# Reshaping a helical minibinder against an XRE family regulator

The starting design is a 77-residue minibinder that rests two helices against its target, an XRE family transcriptional regulator from Planctomycetota.

Target sequence: MQRHKDRRDRQMTPKRKDPDLSTYQGRCGLRLRTLRERKGITVEELADKLGVSYGAVYRWERGDADPPLRFFPQLATLFGLKSPRLILSAD

Starting design: SAEELKSILLVLLRQGKKDVEKLKKSKDGKEKVANLVSRLSRMAKEVKDEPSVFEGFSKEDLDQFTKQFKSLLKSVQ

Here is the predicted structure of the unmutated complex.
């Protein structure tokens, strides 16, 4: 079942729920997505590096779940941040 | 370090309480609040269950987390 994305399929991918930016949790989800995208790391690559499902990463980025606290140092390292606290939204 | 992870958990608990107050006013607020409480409970349990990972969390740290979590639960009630 490798029915594959082409450019139009990218636009037709089932809508990912956007994070609720009115909440801190949602802003942290967006920040996580932004940090990952800046490094050019795909959701699948991040999931593989952490040993979690890609669905878990999607849920984190939507603000529907949180990364386990133990992952914050590894996330900071992967994203080139000086401190795990920088994973959190500044706002 | 443990100091940084402690700081992260405290920030999430404190901001979670603010999110609870905002979510309580929304249409789907009760479900979203329950989800938020569950997420923060899981994180607090992670600290308690994995002392080798969270080495350096003192009794005072855990008491502070408990106090903040109880405040969050009160906000849900």

Helix 1 lays L5, I8, V11 and L12 across a hydrophobic surface that includes target Y24, L69, F72 and L88. Helix 2 brings R39 to the target loop around D66 and E46 to target R70, and the following binder loop adds E50 and F54.

All structures and effects on binding here are computed from predicted interfaces, not measured. Each mutant is compared with the parent, the best design so far, and its substitutions are kept only if it comes out ahead. Residues belong to the binder unless marked as the target's.

## Mutant 1

D19->M/F54->L is computed to be strongly unfavorable. Methionine loses the aspartate's hydrogen bonds to the backbone of target Y24 and Q25. Leucine only grazes target L69, where the phenylalanine ring covered both L69 and R70. The binder shifts, and either loss could be responsible.

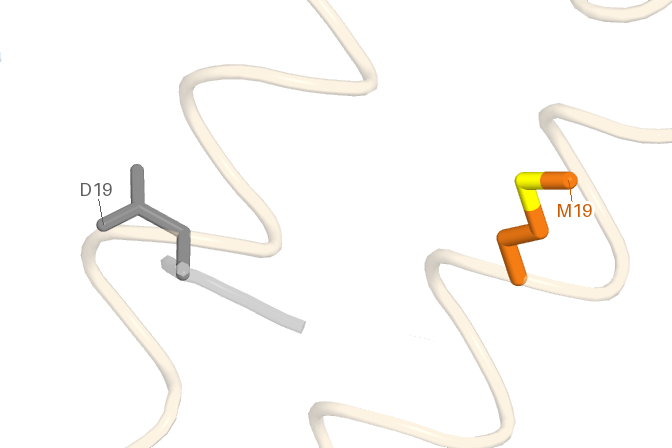
D19->M, with the old binder laid onto the new pose and no target residue near enough to draw; close-ups show old side chains in gray, new ones in orange and target residues in blue. Only one of the repeated predictions is pictured each time, with dashes for its possible hydrogen bonds; only those that persist from model to model count as bonds in the text.

## Mutant 2

L5->F/R39->Y/E50->G comes out far behind in the prediction, with no reliable binding mode. In the parent, R39 hydrogen-bonds to target Q25 and the backbone of target G63 and A65, and pairs with target D66. Tyrosine is unlikely to reproduce that network, though the mutant also alters L5's hydrophobic contact and removes E50's salt bridge.

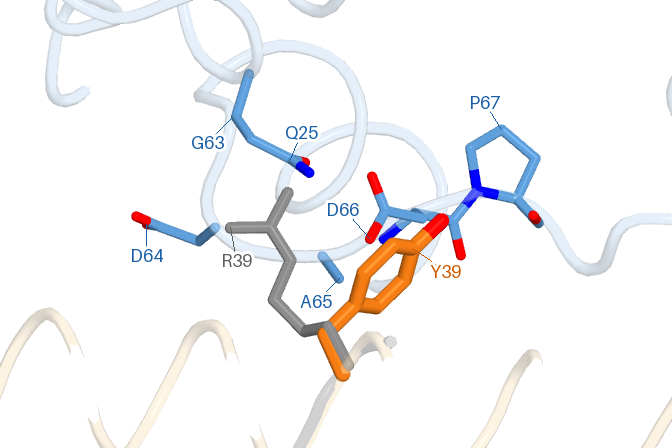
R39->Y, laid onto the earlier design's pose, beside target Q25 and G63 to P67.

## Mutant 3

The prediction puts L12->F/E46->D/V47->A behind the parent. F12 extends beyond target L88 to Y24, Q25, C28 and F72, while A47 gives up a marginal contact. Aspartate, one carbon shorter than glutamate, loses the salt bridge to target R70 and the hydrogen bonds to the backbone of target L69 and R70. That lost reach may outweigh the added packing.

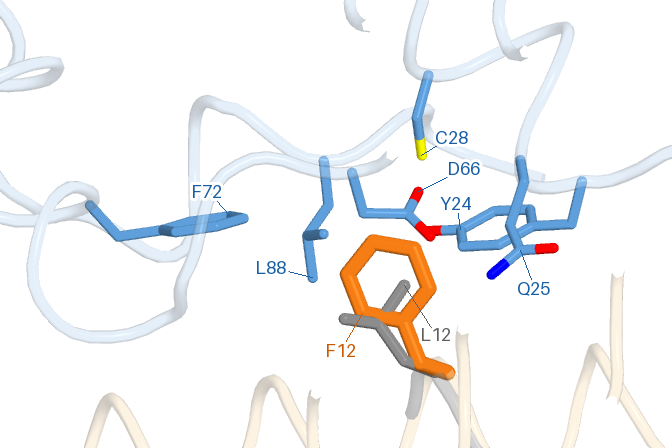
L12->F among target Y24, Q25, C28, F72 and L88.

## Mutant 4

I8->V/L36->H/R39->D is heavily unfavorable in the calculation. V8 keeps the isoleucine's partners, and H36 adds contact with target Y24. D39 still makes hydrogen bonds, but places a negative charge beside target D66 where there was a salt bridge, making repulsion a likely cause.

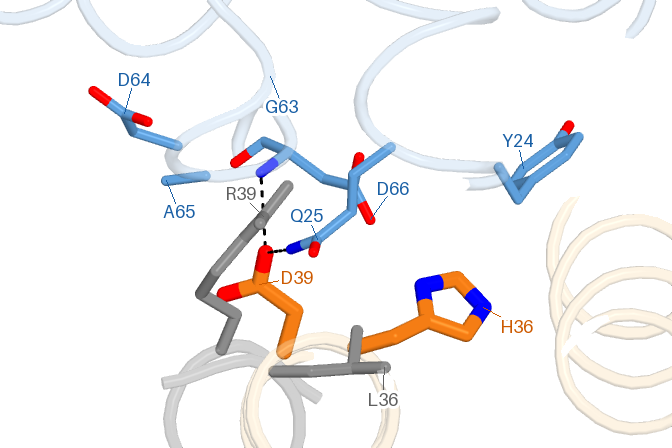
R39->D and L36->H near target Y24, Q25 and G63 to D66.

## Mutant 5

L12->T/E46->R comes out behind in the prediction. The small, polar threonine only brushes target L88, which leucine leaned against. R46 loses the glutamate's backbone hydrogen bonds and faces target R70 with a like charge. Both changes plausibly weaken the fit.

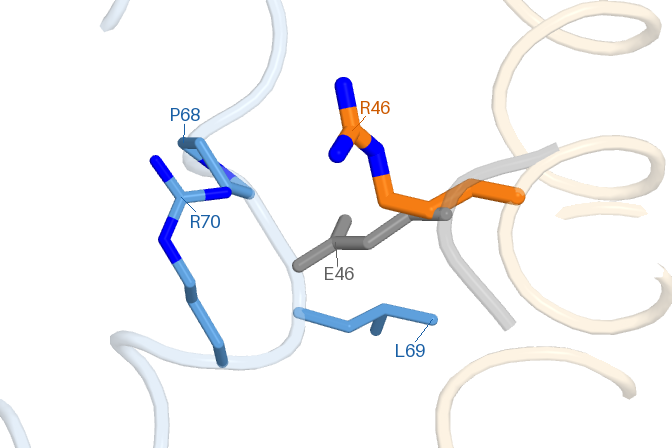
E46->R beside target P68, L69 and R70.

## Mutant 6

For I8->V/Q15->K/V47->I, the computed effect is strongly unfavorable. The parent's I8 sits in the hydrophobic patch, Q15 lies against target Y24 and V47 skims target L69. The mutant cannot be placed with confidence, so there are no new contacts to explain the drop.

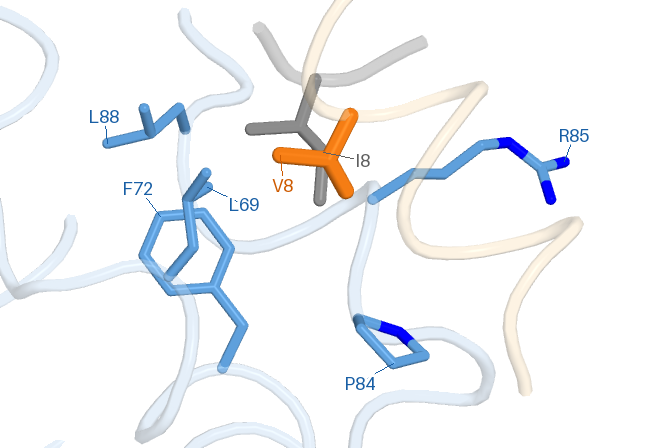
I8->V with target L69, F72, P84, R85 and L88.

## Mutant 7

I8->V/E55->K is computed to be favorable and becomes the parent. Valine, one carbon smaller, still meets target L69, F72, P84, R85 and L88, while position 55 makes no lasting contact before or after. The contacts do not explain the gain, but valine evidently can fit here despite appearing in two earlier setbacks.

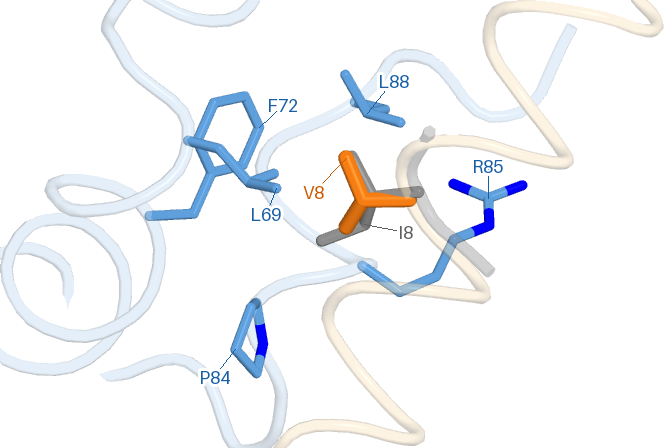
I8->V amid target L69, F72, P84, R85 and L88.

## Mutant 8

V11->I/K27->P/L36->I is roughly neutral in the prediction, so the parent stays. I11 meets the same target Y24, R85 and L88 as valine did. Position 27 remains off the interface, and position 36 still only grazes target Q25.

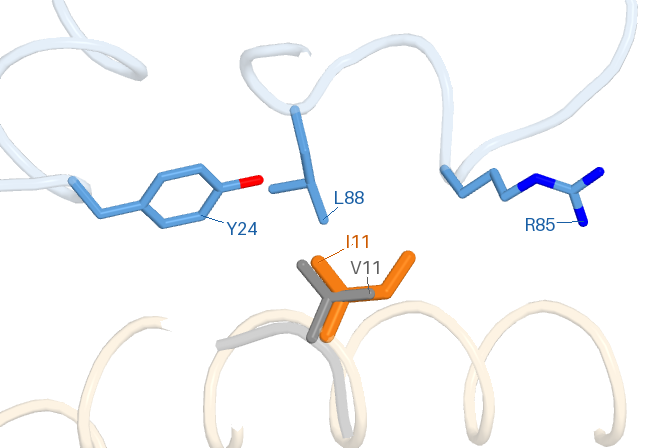
V11->I against target Y24, R85 and L88.

## Mutant 9

L9->V/V11->I/A44->L comes out ahead in the prediction, and all three substitutions carry forward. V9 keeps contact with target L69, I11 keeps its partners, and L44 makes no stable target contact. Nearby, M43 gains contact with target L69 as L5 loses it. Subtle repacking may be at work, but no single substitution can take the credit.

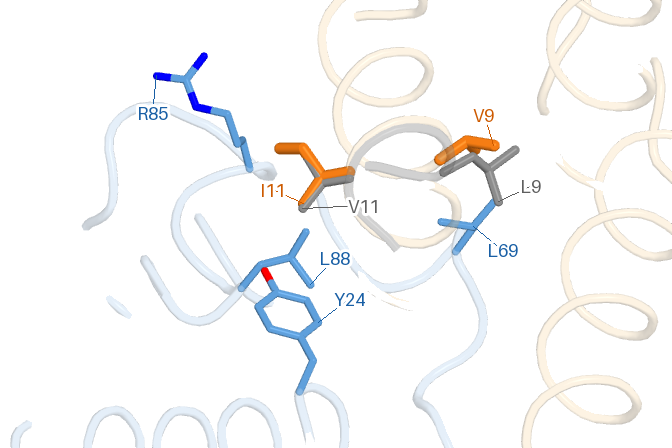
V11->I and L9->V with target Y24, L69, R85 and L88.

## Mutant 10

The calculation finds L5->I/L36->F/F54->Y strongly unfavorable. I5 adds contact with target L69, which V8 loses, and F36 stays against target Q25. Y54 trades the ring's packing against target L69 and R70 for a hydrogen bond to the R70 backbone. That may be a poor exchange, since a polar group pays to shed its water.

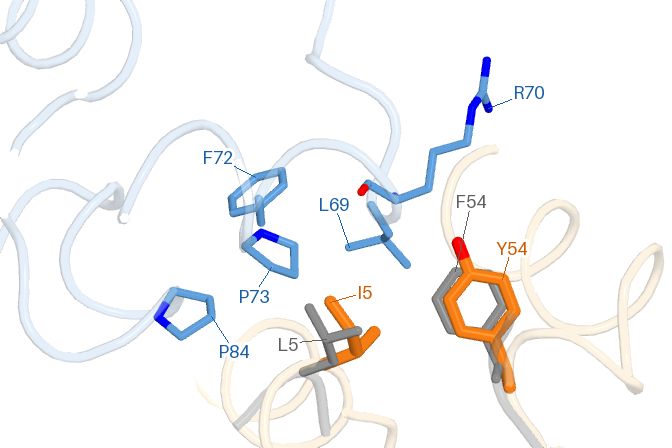
L5->I and F54->Y near target L69, R70, F72, P73 and P84.

## Mutant 11

D19->Q/K22->T/R39->Y falls far behind in the prediction. Q19 keeps a hydrogen bond to the backbone of target Y24, but T22 loses the one to target S22. Y39 merely rests on target D66, without arginine's salt bridge or backbone hydrogen bonds. Losing that network is the likeliest cause, though it is not tested alone.

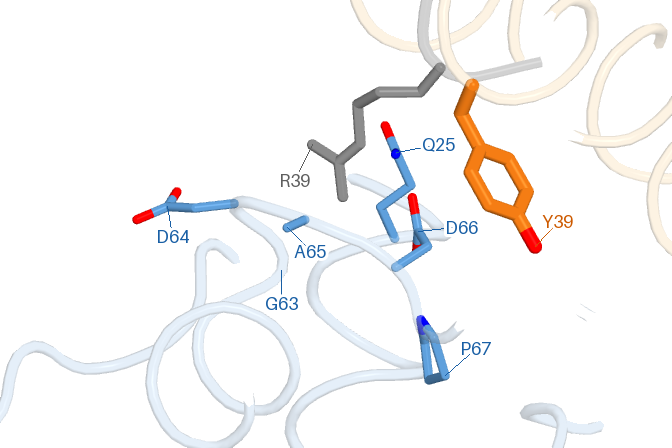
R39->Y alongside target Q25 and G63 to P67.

## Mutant 12

Q15->M/L36->N is computed to be very unfavorable and yields no dependable pose. A polar side chain beside target Y24 turns nonpolar, and the reverse happens beside target Q25. Which change matters is unresolved.

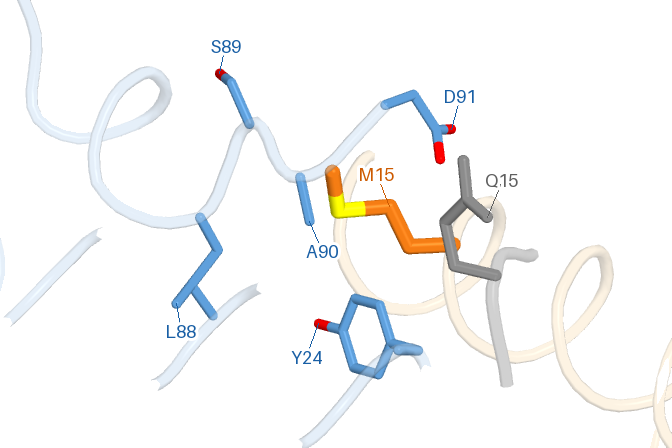
Q15->M near target Y24 and L88 to D91.

## Mutant 13

With E46->K/V53->S, the design comes out behind in the prediction. K46 loses all the glutamate's contacts with target P68, L69 and R70, and S53 and F54 also lose touch with target R70. As with arginine earlier, a positive side chain seems ill suited to a site offering a positive charge and backbone NH groups.

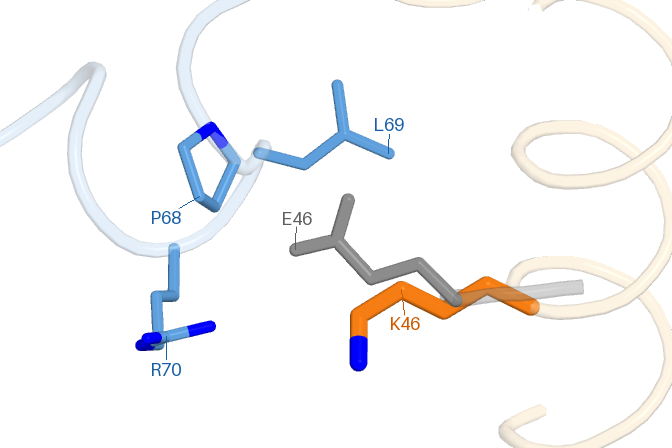
E46->K by target P68, L69 and R70.

## Mutant 14

Q15->M/D19->G/E50->N is sharply unfavorable in the prediction, and its placement is uncertain. Glycine removes the side chain that engaged target T23 and Y24, and can destabilize a helix. Asparagine cannot form E50's salt bridge to target R70. M15 again accompanies a lost pose, although never as the only change.

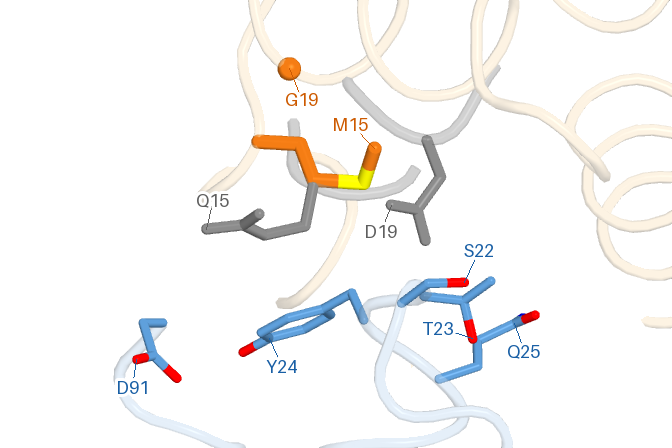
D19->G and Q15->M, laid onto the earlier design's pose, near target S22 to Q25 and D91.

## Mutant 15

Q15->K/K22->R/E50->Q is computed to be favorable, making it the new parent. K15 still lies against target Y24, and R22 keeps the hydrogen bond to the backbone of target S22 without the lysine's close approach to target R27. K32 gains a hydrogen bond to target S22, and R39 regains packing with target D66. These adjustments may contribute, while Q50 shows that the salt bridge from this position to target R70 is dispensable here.

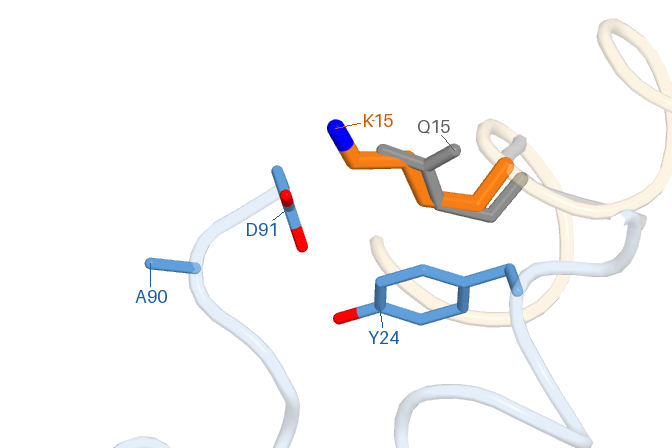
Q15->K with target Y24, A90 and D91.

## Mutant 16

The prediction leaves S7->D/R22->T/L36->T about level with the parent, which is retained. Positions 7 and 36 remain at the fringe, skimming target R85 and Q25, respectively. T22 gives up the hydrogen bond to target S22, suggesting that this bond is not essential.

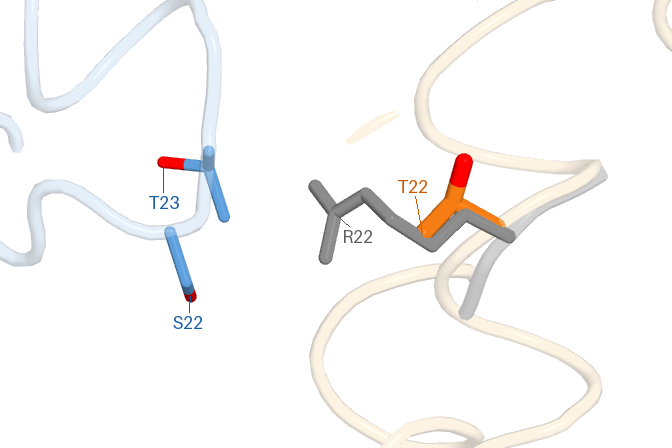
R22->T beside target S22 and T23.

## Mutant 17

E4->A/V8->Y/V47->L comes out far behind in the prediction. L47 gains firmer contact with target L69, but A4 leaves target P84, and Y8 loses valine's contacts with target P84 and R85. Neighboring L5 and L12 also lose partners, suggesting that the bulky ring disturbs how helix 1 sits.

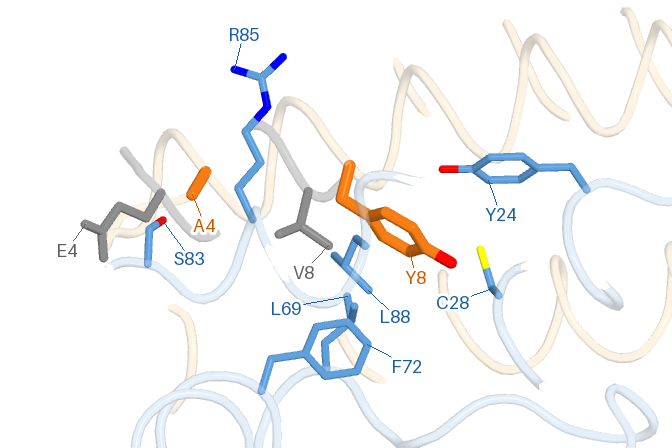
V8->Y and E4->A near target L69, F72, S83, R85 and L88.

## What the predictions favor

The best design is mutant 15, which carries I8->V/L9->V/V11->I/Q15->K/K22->R/A44->L/E50->Q/E55->K. It is computed to be far ahead of the start, with a confidently predicted interface.

Final design: SAEELKSVVLILLRKGKKDVERLKKSKDGKEKVANLVSRLSRMLKEVKDQPSVFKGFSKEDLDQFTKQFKSLLKSVQ

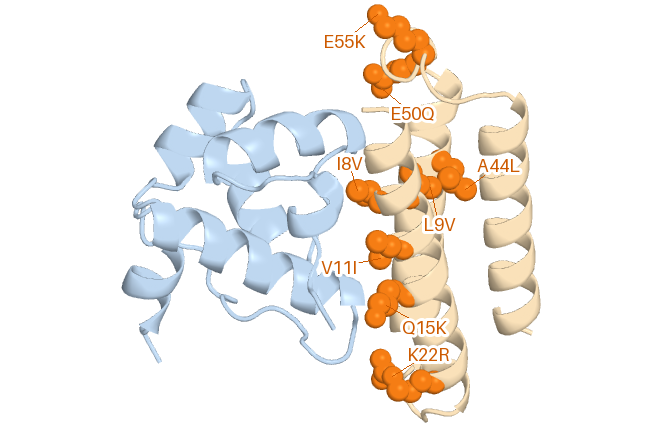
The final complex, with the target in pale blue, the binder in pale orange and side chains that differ from the start as orange spheres.

Because substitutions always came in groups, each preference is an inference. On helix 1, the predictions favor aliphatic side chains at positions 5, 8, 9, 11 and 12, covering target Y24, L69, F72 and L88, with a compact one such as valine at position 8. Phenylalanine at position 54 is favored for covering target L69 and R70.

The polar anchors are D19 at the backbone of target Y24, R39 at the target loop around D66, and E46 at target R70. Every mutant replacing one of them is predicted to fall behind. Lysine can serve at position 15, and positions 22, 36 and 50 accept some variation.

The predictions argue against reversing the charge at position 39 or 46, shortening E46, and placing tyrosine at position 8, 39 or 54. Methionine at position 15 also looks risky.